# Shaping a nanobody against the sulfurtransferase TusB

A phenylalanine sits on one helix of TusB, with a tyrosine and a valine nearby, and together they offer a binder a largely hydrophobic patch. Our target is this gammaproteobacterial sulfurtransferase, and our binder is a nanobody of 118 residues. Every structure and binding effect described here is computed, and none is measured.

Target sequence: MILHTVNKPPSHAALSDCLAVMASDDLMLLIEDGVYCLHEVSGDSRVHVLTPDLEARGLWDRLPAELTAVDYAGFVGLCTRVNKIKTWA

Starting nanobody: EVQLVESGGGLVQPGGSLRLSCAASGYTYIIIGIGWYRQAPGKGREFVAAIDLEGNTWYADSVKGRFTISRDNSKNTVYLQMNSLRAEDTAVYYCAAITVYGAEFYYWGQGTQVTVSS

The predicted pose of the binder on its target:
């Protein structure tokens, strides 16, 4: 199980490259400008979004109900569950 | 640069106790937690315990009830109290700083050996 992080907006190839290789039991976390991808992945239960980055960009009200928001403690929790973290930047 | 120094490892009999320390210094990234991981010979590195800035704790199922992670609020030092040690706890124990925005998500110490044998 790998945690994939995406920190680029949907105009960048990071999201599409990540989706092309991530396994069905892998997890994704949108961080920084990656939180702008939330609409592209709203139906994907593997995807999490970092709460501080949503708040910083004023996107709190736009979080789809299907996506899981995590705060910093939630991120530590994800780190304890995975074997590896991979960055898509 | 984050630097982590582990100490407190050693040889102990089954049922014994050890306390590991992890001193963190010199960081330029947001550290959101400190964790302990271990690696036995021929095995992958596995999660043991973690503590975050607010004092929330996580434990691997194999150590719950025997190990306690704690933090000195006045220092960047995290402790792992290991009680009721078993032979299967034998490993190199690594401290890790957990970050979310840096070039790395983990910054690792050099490790400290824990050996449990009769």
């Amino acid at each position: 199980m790998i945690l994939h992080t995406v920190n680029k907006p949907p105009s960048h190839a990071a999201l599409s490259d990540c989706l092309a290789v991530m396994a069905s039991d892998d997890l994704m976390l949108l961080i920084e400008d990656g939180v702008y991808c939330l609409h592209e992945v709203s139906g994907d239960s593997r995807v999490h979004v970092l709460t501080p980055d949503l708040e910083a960009r004023g996107l709190w009200d736009r979080l789809p109900a299907e996506l899981t928001a995590v705060d910093y403690a939630g991120f530590v929790g994800l780190c304890t569950r995975v074997n590896k973290i991979k960055t898509w930047a | 640069e984050v630097q982590l120094v582990e100490s407190g490892g050693g040889l102990v009999q089954p049922g014994g106790s050890l306390r590991l320390s992890c001193a963190a210094s010199g960081y330029t990234y947001i550290i959101i937690g400190i964790g302990w991981y271990r690696q036995a010979p021929g095995k992958g590195r596995e999660f043991v315990a973690a503590i975050d800035l607010e004092g929330n704790t996580w434990y691997a199922d194999s150590v719950k009830g025997r190990f306690t992670i704690s933090r000195d609020n006045s220092k960047n030092t995290v402790y792992l109290q290991m009680n009721s040690l078993r032979a299967e706890d034998t490993a190199v124990y690594y401290c890790a700083a957990i970050t979310v925005y840096g070039a790395e998500f983990y910054y690792w110490g050099q490790g400290t050996q824990v050996t449990v044998s009769s």

Numbering runs sequentially along each chain and follows no antibody scheme. In the starting model, the binder's Ile32 in CDR1 rests on the target's Tyr72, Phe75 and Val76. The binder's Trp58 in CDR2 lies along the same helix, while CDR3 reaches across Phe75 to the neighbouring strands. Each mutant is built from, and compared with, the best design so far, which we call the working design. Mutations are always in the binder.

## The CDR3 loop

Q: What is Thr99→Val, in CDR3, likely to do to binding?

A: Likely nothing. Threonine only grazes the target's Phe75, and valine does the same. The swap trades a hydroxyl for a methyl while keeping the branched shape, and the target seems too distant to register the difference. We keep the starting design.

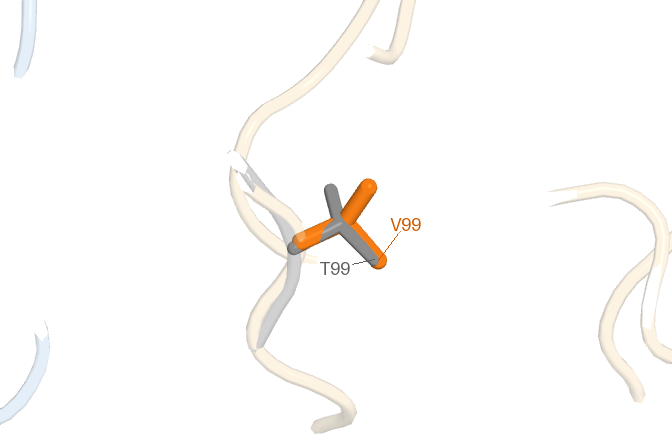
Thr99→Val, with the old side chain in gray and the new one in orange; target residues, blue in these close-ups, are too far away to be drawn here. Throughout, dashed lines are the polar contacts of just the one model drawn; the discussion ignores those that don't recur across predictions.

Q: Can the Ala103→Lys mutant, also in CDR3, out-bind the working design?

A: No, it is predicted to tie. Neither side chain holds a lasting contact with the target, so the new positive charge apparently finds no partner. Elsewhere the binder's Ile98 picks up the target's Val76, without evident benefit. Alanine stays.

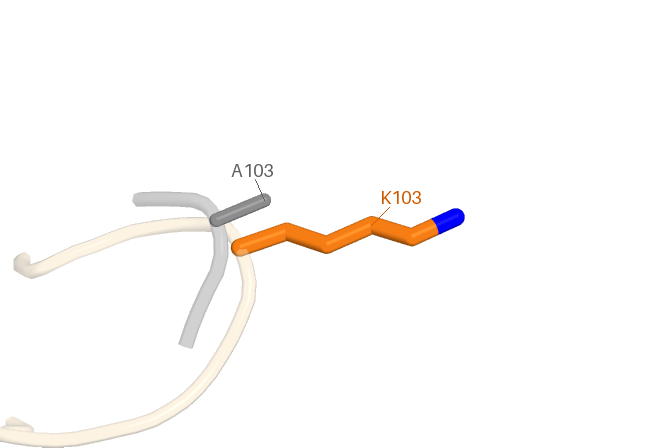
Ala103→Lys, with no target residue near enough to be drawn.

Q: How do the CDR3 mutations Ile98→Leu + Val100→Phe affect the thermodynamic favourability of binding?

A: It is predicted to stay about level. Position 98 moves from the target's Phe75 to Val76. The ring at 100 keeps valine's contacts with the target's Tyr72 and Phe75 and extends to Leu29, Ile31 and Leu50. However, the binder's Tyr101 stops packing against the target's Leu50 and Asp53. Gains and losses may cancel, and neither mutation is kept.

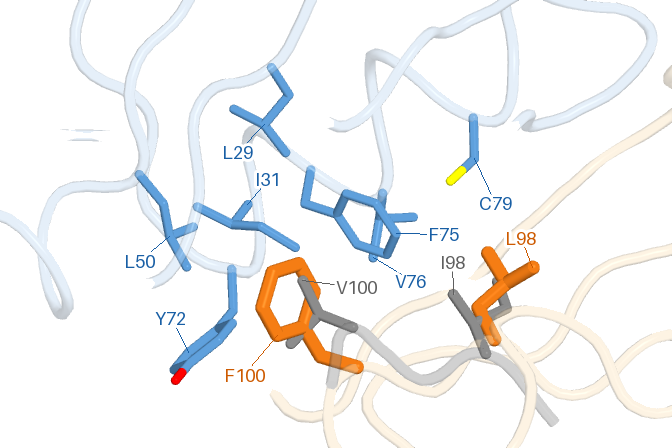
Ile98→Leu + Val100→Phe among the target's Leu29, Ile31, Leu50, Tyr72, Phe75, Val76 and Cys79.

## CDR2 and CDR3 along the helix

Q: What is Trp58→Lys + Phe105→Pro, in CDR2 and CDR3, likely to do to binding?

A: Likely diminish it greatly, and the mutant cannot be placed reliably on the target. Trp58 covers the target's Ala73, Val76, Gly77 and Thr80, small residues that suit a broad, flat ring. Phe105 lies against the target's Thr5, Phe75 and Ile85. Lysine is a flexible, charged substitute for the first ring, and proline shortens the second side chain while constraining the backbone. Either could be responsible, and both are discarded.

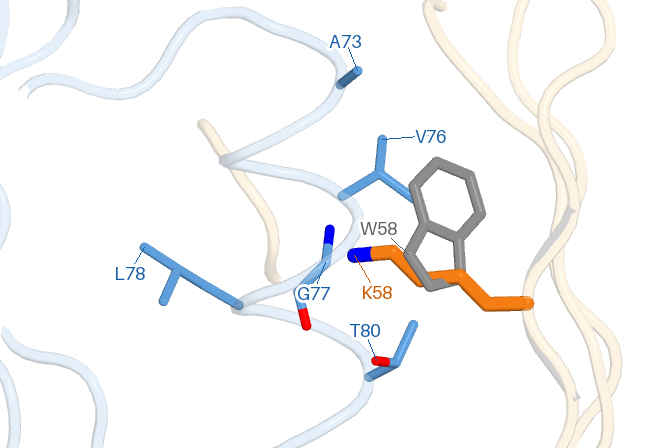
Trp58→Lys, with the mutant laid onto the earlier design's pose, beside the target's Ala73, Val76, Gly77, Leu78 and Thr80.

Q: Can the CDR3 mutant Ile98→Phe + Thr99→Ile out-bind the working design?

A: No, the prediction is a draw. Phe98 gives up the target's Phe75 for Val76 and Cys79, while position 99 still only brushes Phe75. The binder's Tyr37 gains a hydrogen bond to the backbone of the target's Cys79. The contacts are rearranged to no apparent advantage, so the starting design stands.

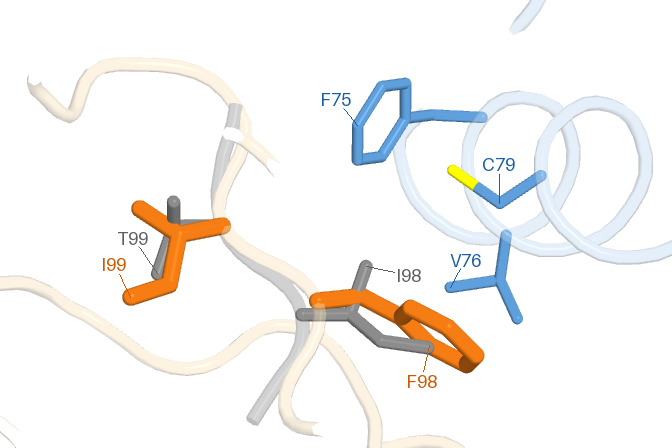
Ile98→Phe + Thr99→Ile near the target's Phe75, Val76 and Cys79.

Q: How does Ala50→Tyr, in CDR2, affect the thermodynamic favourability of binding?

A: The predicted favourability drops steeply. Alanine sits just at the edge of contact with the target's Val76 and Thr80, and with tyrosine no trustworthy binding arrangement emerges. Probably the gap has room for a methyl group but not a ring. A light contact does not always mean spare space, and we retain alanine.

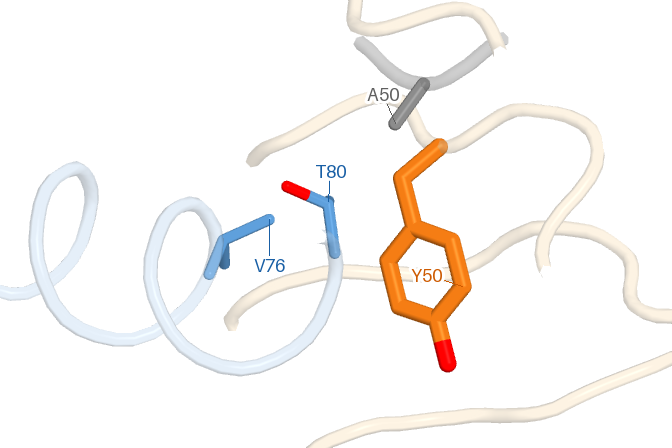
Ala50→Tyr beside the target's Val76 and Thr80.

## CDR1 and the later residues of CDR3

Q: What is Ile32→Leu, in CDR1, likely to do to binding?

A: Likely enhance it. Leucine keeps the target's Tyr72 and Phe75 but lets go of Val76, while the binder's Ile98 gains Val76 and Cys79. These isomers differ in where they branch, so the benefit may come from a shape that lets neighbouring side chains settle against the helix. Leu32 enters the working design.

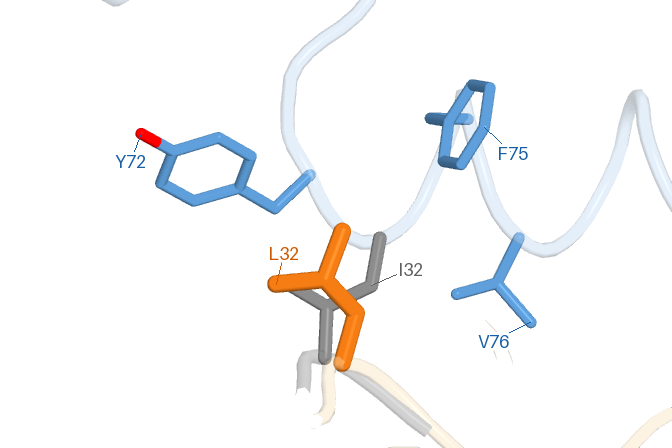
Ile32→Leu against the target's Tyr72, Phe75 and Val76.

Q: With Leu32 in place, can the Ala103→Lys mutant out-bind the working design?

A: No, again we predict a tie. Lysine, like alanine, forms no persistent contact with the target. The same answer on two backgrounds suggests that this side chain matters little to the interface. Alanine remains.

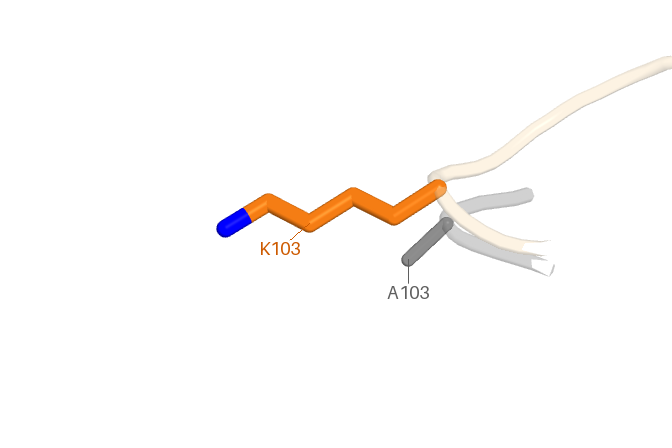
Ala103→Lys on the Leu32 design, with no target residue close enough to appear.

Q: How does Tyr106→Ile, in CDR3, affect the thermodynamic favourability of binding?

A: It is essentially unaffected in the prediction. Tyrosine touches the target's Cys79 and Ile85 and hydrogen-bonds to the Cys79 backbone, whereas isoleucine keeps only Ile85. The binder's Tyr37 now bonds to that backbone, and its Phe105 reaches the target's Ile31, which may make up for the loss. We stay with tyrosine.

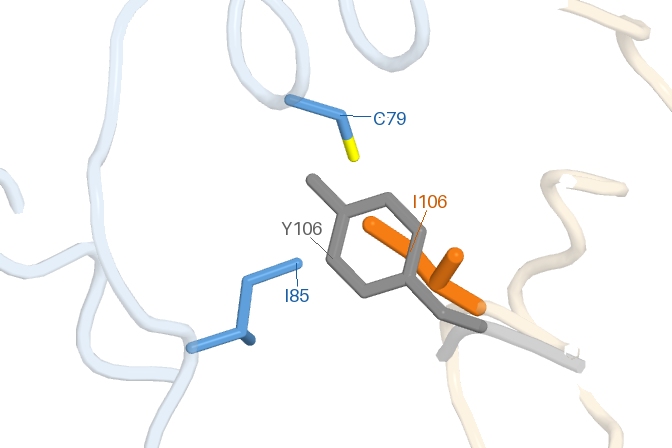
Tyr106→Ile near the target's Cys79 and Ile85.

Q: What is Leu32→Phe likely to do to binding?

A: Likely diminish it. Leucine meets both Tyr72 and Phe75 of the target, but phenylalanine meets only Tyr72. An aromatic residue may look a natural partner for two rings, yet this one seems too bulky or rigid to nestle against both. Leucine stays.

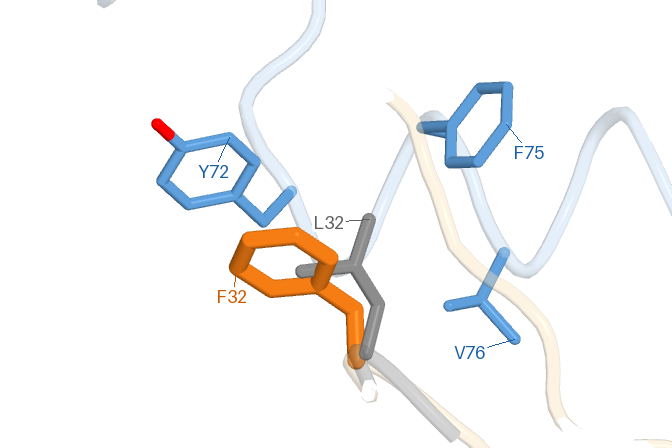
Leu32→Phe beside the target's Tyr72, Phe75 and Val76.

## Around the target's Val76

Q: Can the Gly33→Gln mutant, in CDR1, out-bind the working design?

A: No, it is predicted to fall far short. Glycine lies just within reach of the target's Val76, and with glutamine the complex has no dependable modelled geometry. A long, polar side chain may simply have nowhere to go where the helix comes so close. It is set aside.

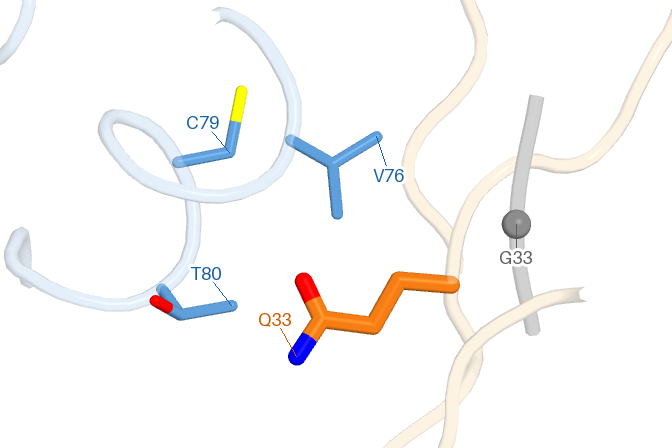
Gly33→Gln near the target's Val76, Cys79 and Thr80.

Q: How does Gly33→Val affect the thermodynamic favourability of binding?

A: It goes down sharply in the prediction. Glycine's light touch on the target's Val76 again gives way to an uncertain placement. Valine is shorter than glutamine and nonpolar, so polarity alone cannot explain both results. More likely the position needs glycine's tiny size or its backbone freedom, and Gly33 is retained.

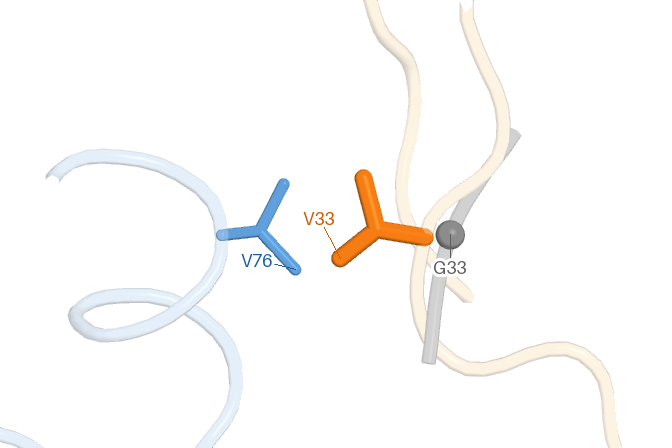
Gly33→Val, with the mutant laid onto the earlier design's pose, next to the target's Val76.

Q: What is Asp52→Leu, in CDR2, likely to do to binding?

A: Likely diminish it, and by a lot. Aspartate scarcely reaches the target's Ala73 and Val76, whereas leucine sits against both. The binder's Leu32 also gains Val76, although its Ile98 loses Cys79. These contacts do not explain so large a fall. Aspartate may help to shape its own loop, but that is conjecture. We keep it.

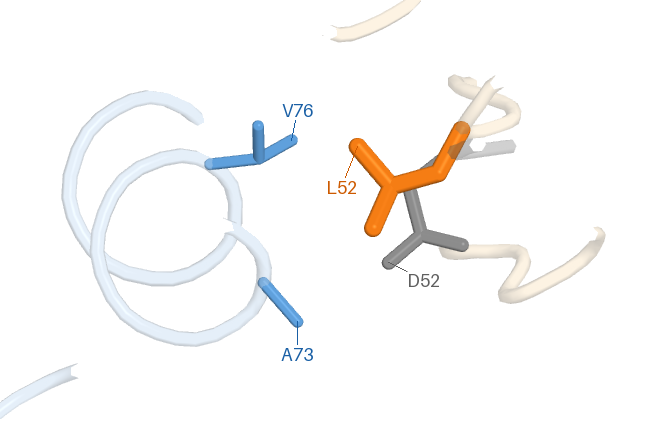
Asp52→Leu beside the target's Ala73 and Val76.

## The target's Phe75 and its neighbours

Q: Can the Phe105→His mutant, in CDR3, out-bind the working design?

A: Yes, it is predicted to. Histidine preserves phenylalanine's packing against the target's Thr5, Phe75 and Ile85 and adds hydrogen bonds to Thr5 and Thr87. The backbone of the binder's Ala103 also bonds to Thr87. Here the hydrophobic patch borders hydroxyl-bearing strand residues, and a ring with polar nitrogens plausibly satisfies both. His105 joins Leu32 in the working design.

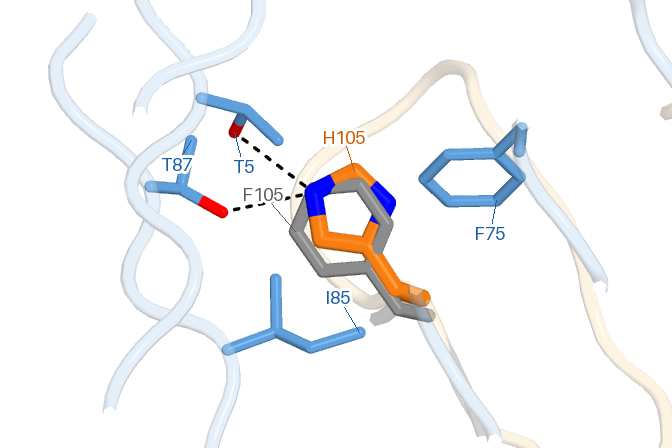
Phe105→His among the target's Thr5, Phe75, Ile85 and Thr87.

Q: On this background, how does Thr99→Val affect the thermodynamic favourability of binding?

A: We predict no appreciable change. Either residue only skims the target's Phe75. The binder's Val100 loses a contact with the target's Leu50, and the backbone bond from its Ala103 to the target's Thr87 disappears, at no evident cost. The mutation is not adopted.

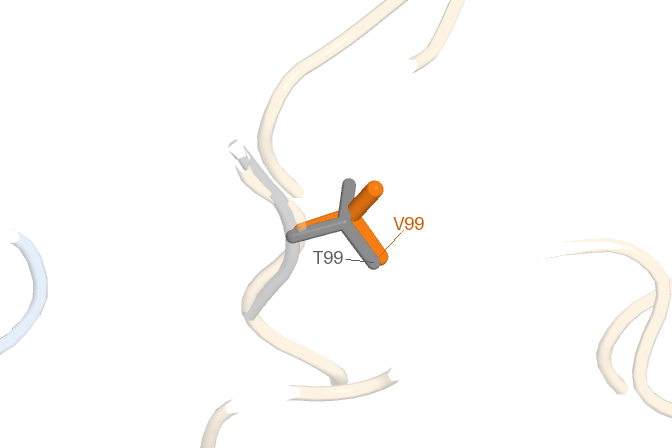
Thr99→Val on the His105 design, with no target residue within drawing distance.

Q: What is Leu32→Val + Thr99→Val, in CDR1 and CDR3, likely to do to binding?

A: Likely enhance it. Val32 holds the target's Tyr72 and Phe75 and regains Val76, while Val99 remains at the fringe of Phe75. Meanwhile the binder's Ile98 loses the target's Cys79, Val100 loses the target's Leu50, and Tyr101 loses its hydrogen bond to the target's Tyr72.

Since Thr99→Val alone ties on this background, Val32 is the likelier source of the gain, though the two may cooperate. Its compact shape may fit more easily, but the contacts cannot settle this, because the original isoleucine touches the same target residues. Both mutations are kept.

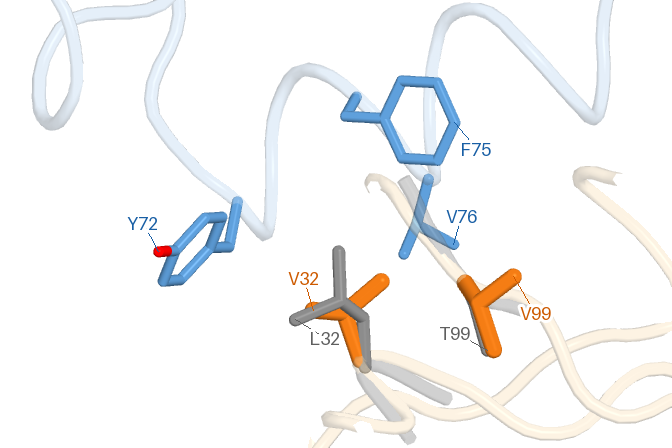
Leu32→Val + Thr99→Val with the target's Tyr72, Phe75 and Val76.

## The whole interface

The best design overall differs from the start by Ile32→Val + Thr99→Val + Phe105→His. Its predicted binding is far better than that of the starting design, and its interface is modelled with confidence.

Final nanobody: EVQLVESGGGLVQPGGSLRLSCAASGYTYIIVGIGWYRQAPGKGREFVAAIDLEGNTWYADSVKGRFTISRDNSKNTVYLQMNSLRAEDTAVYYCAAIVVYGAEHYYWGQGTQVTVSS

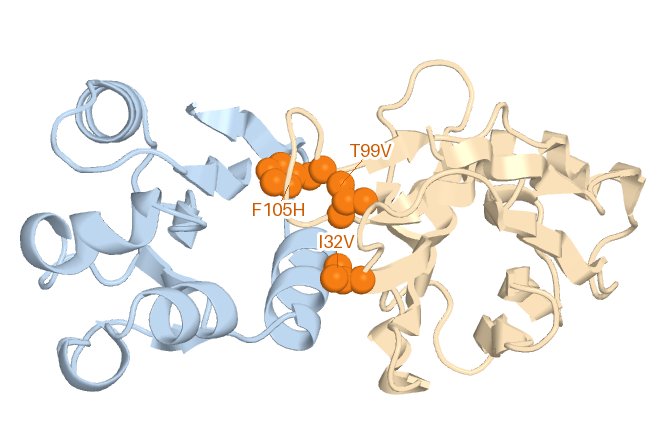
The whole final complex, with the target in pale blue, the binder in pale orange and the side chains that differ from the start as orange spheres.

The predictions favour close-fitting aliphatic cover for the target's Tyr72, Phe75 and Val76, supplied by binder positions 32, 98 and 100. At 32, valine or leucine is preferred to an aromatic ring. At 105 they favour histidine, which can lie against the target's Phe75 and Ile85 while hydrogen-bonding to its Thr5 and Thr87.

Other aromatic residues complete the modelled interface. The binder's Trp58 spans the helix from Ala73 to Thr80, and its framework Phe47 also meets Thr80. The binder's Tyr101 rests against the target's Glu32, Leu50 and Tyr72 and bonds to Asp53. None of these is tested alone, so their individual worth is uncertain. The binder's Tyr106 bonds to the target's Cys79 backbone, though isoleucine serves about as well, and the substitutions tried at binder positions 99 and 103 make little difference by themselves.

The predictions also favour leaving the binder's Gly33, Ala50 and Asp52 as they are, and they argue against combining lysine at 58 with proline at 105. Above all, avoid adding bulk at the binder positions that only graze the target's Val76.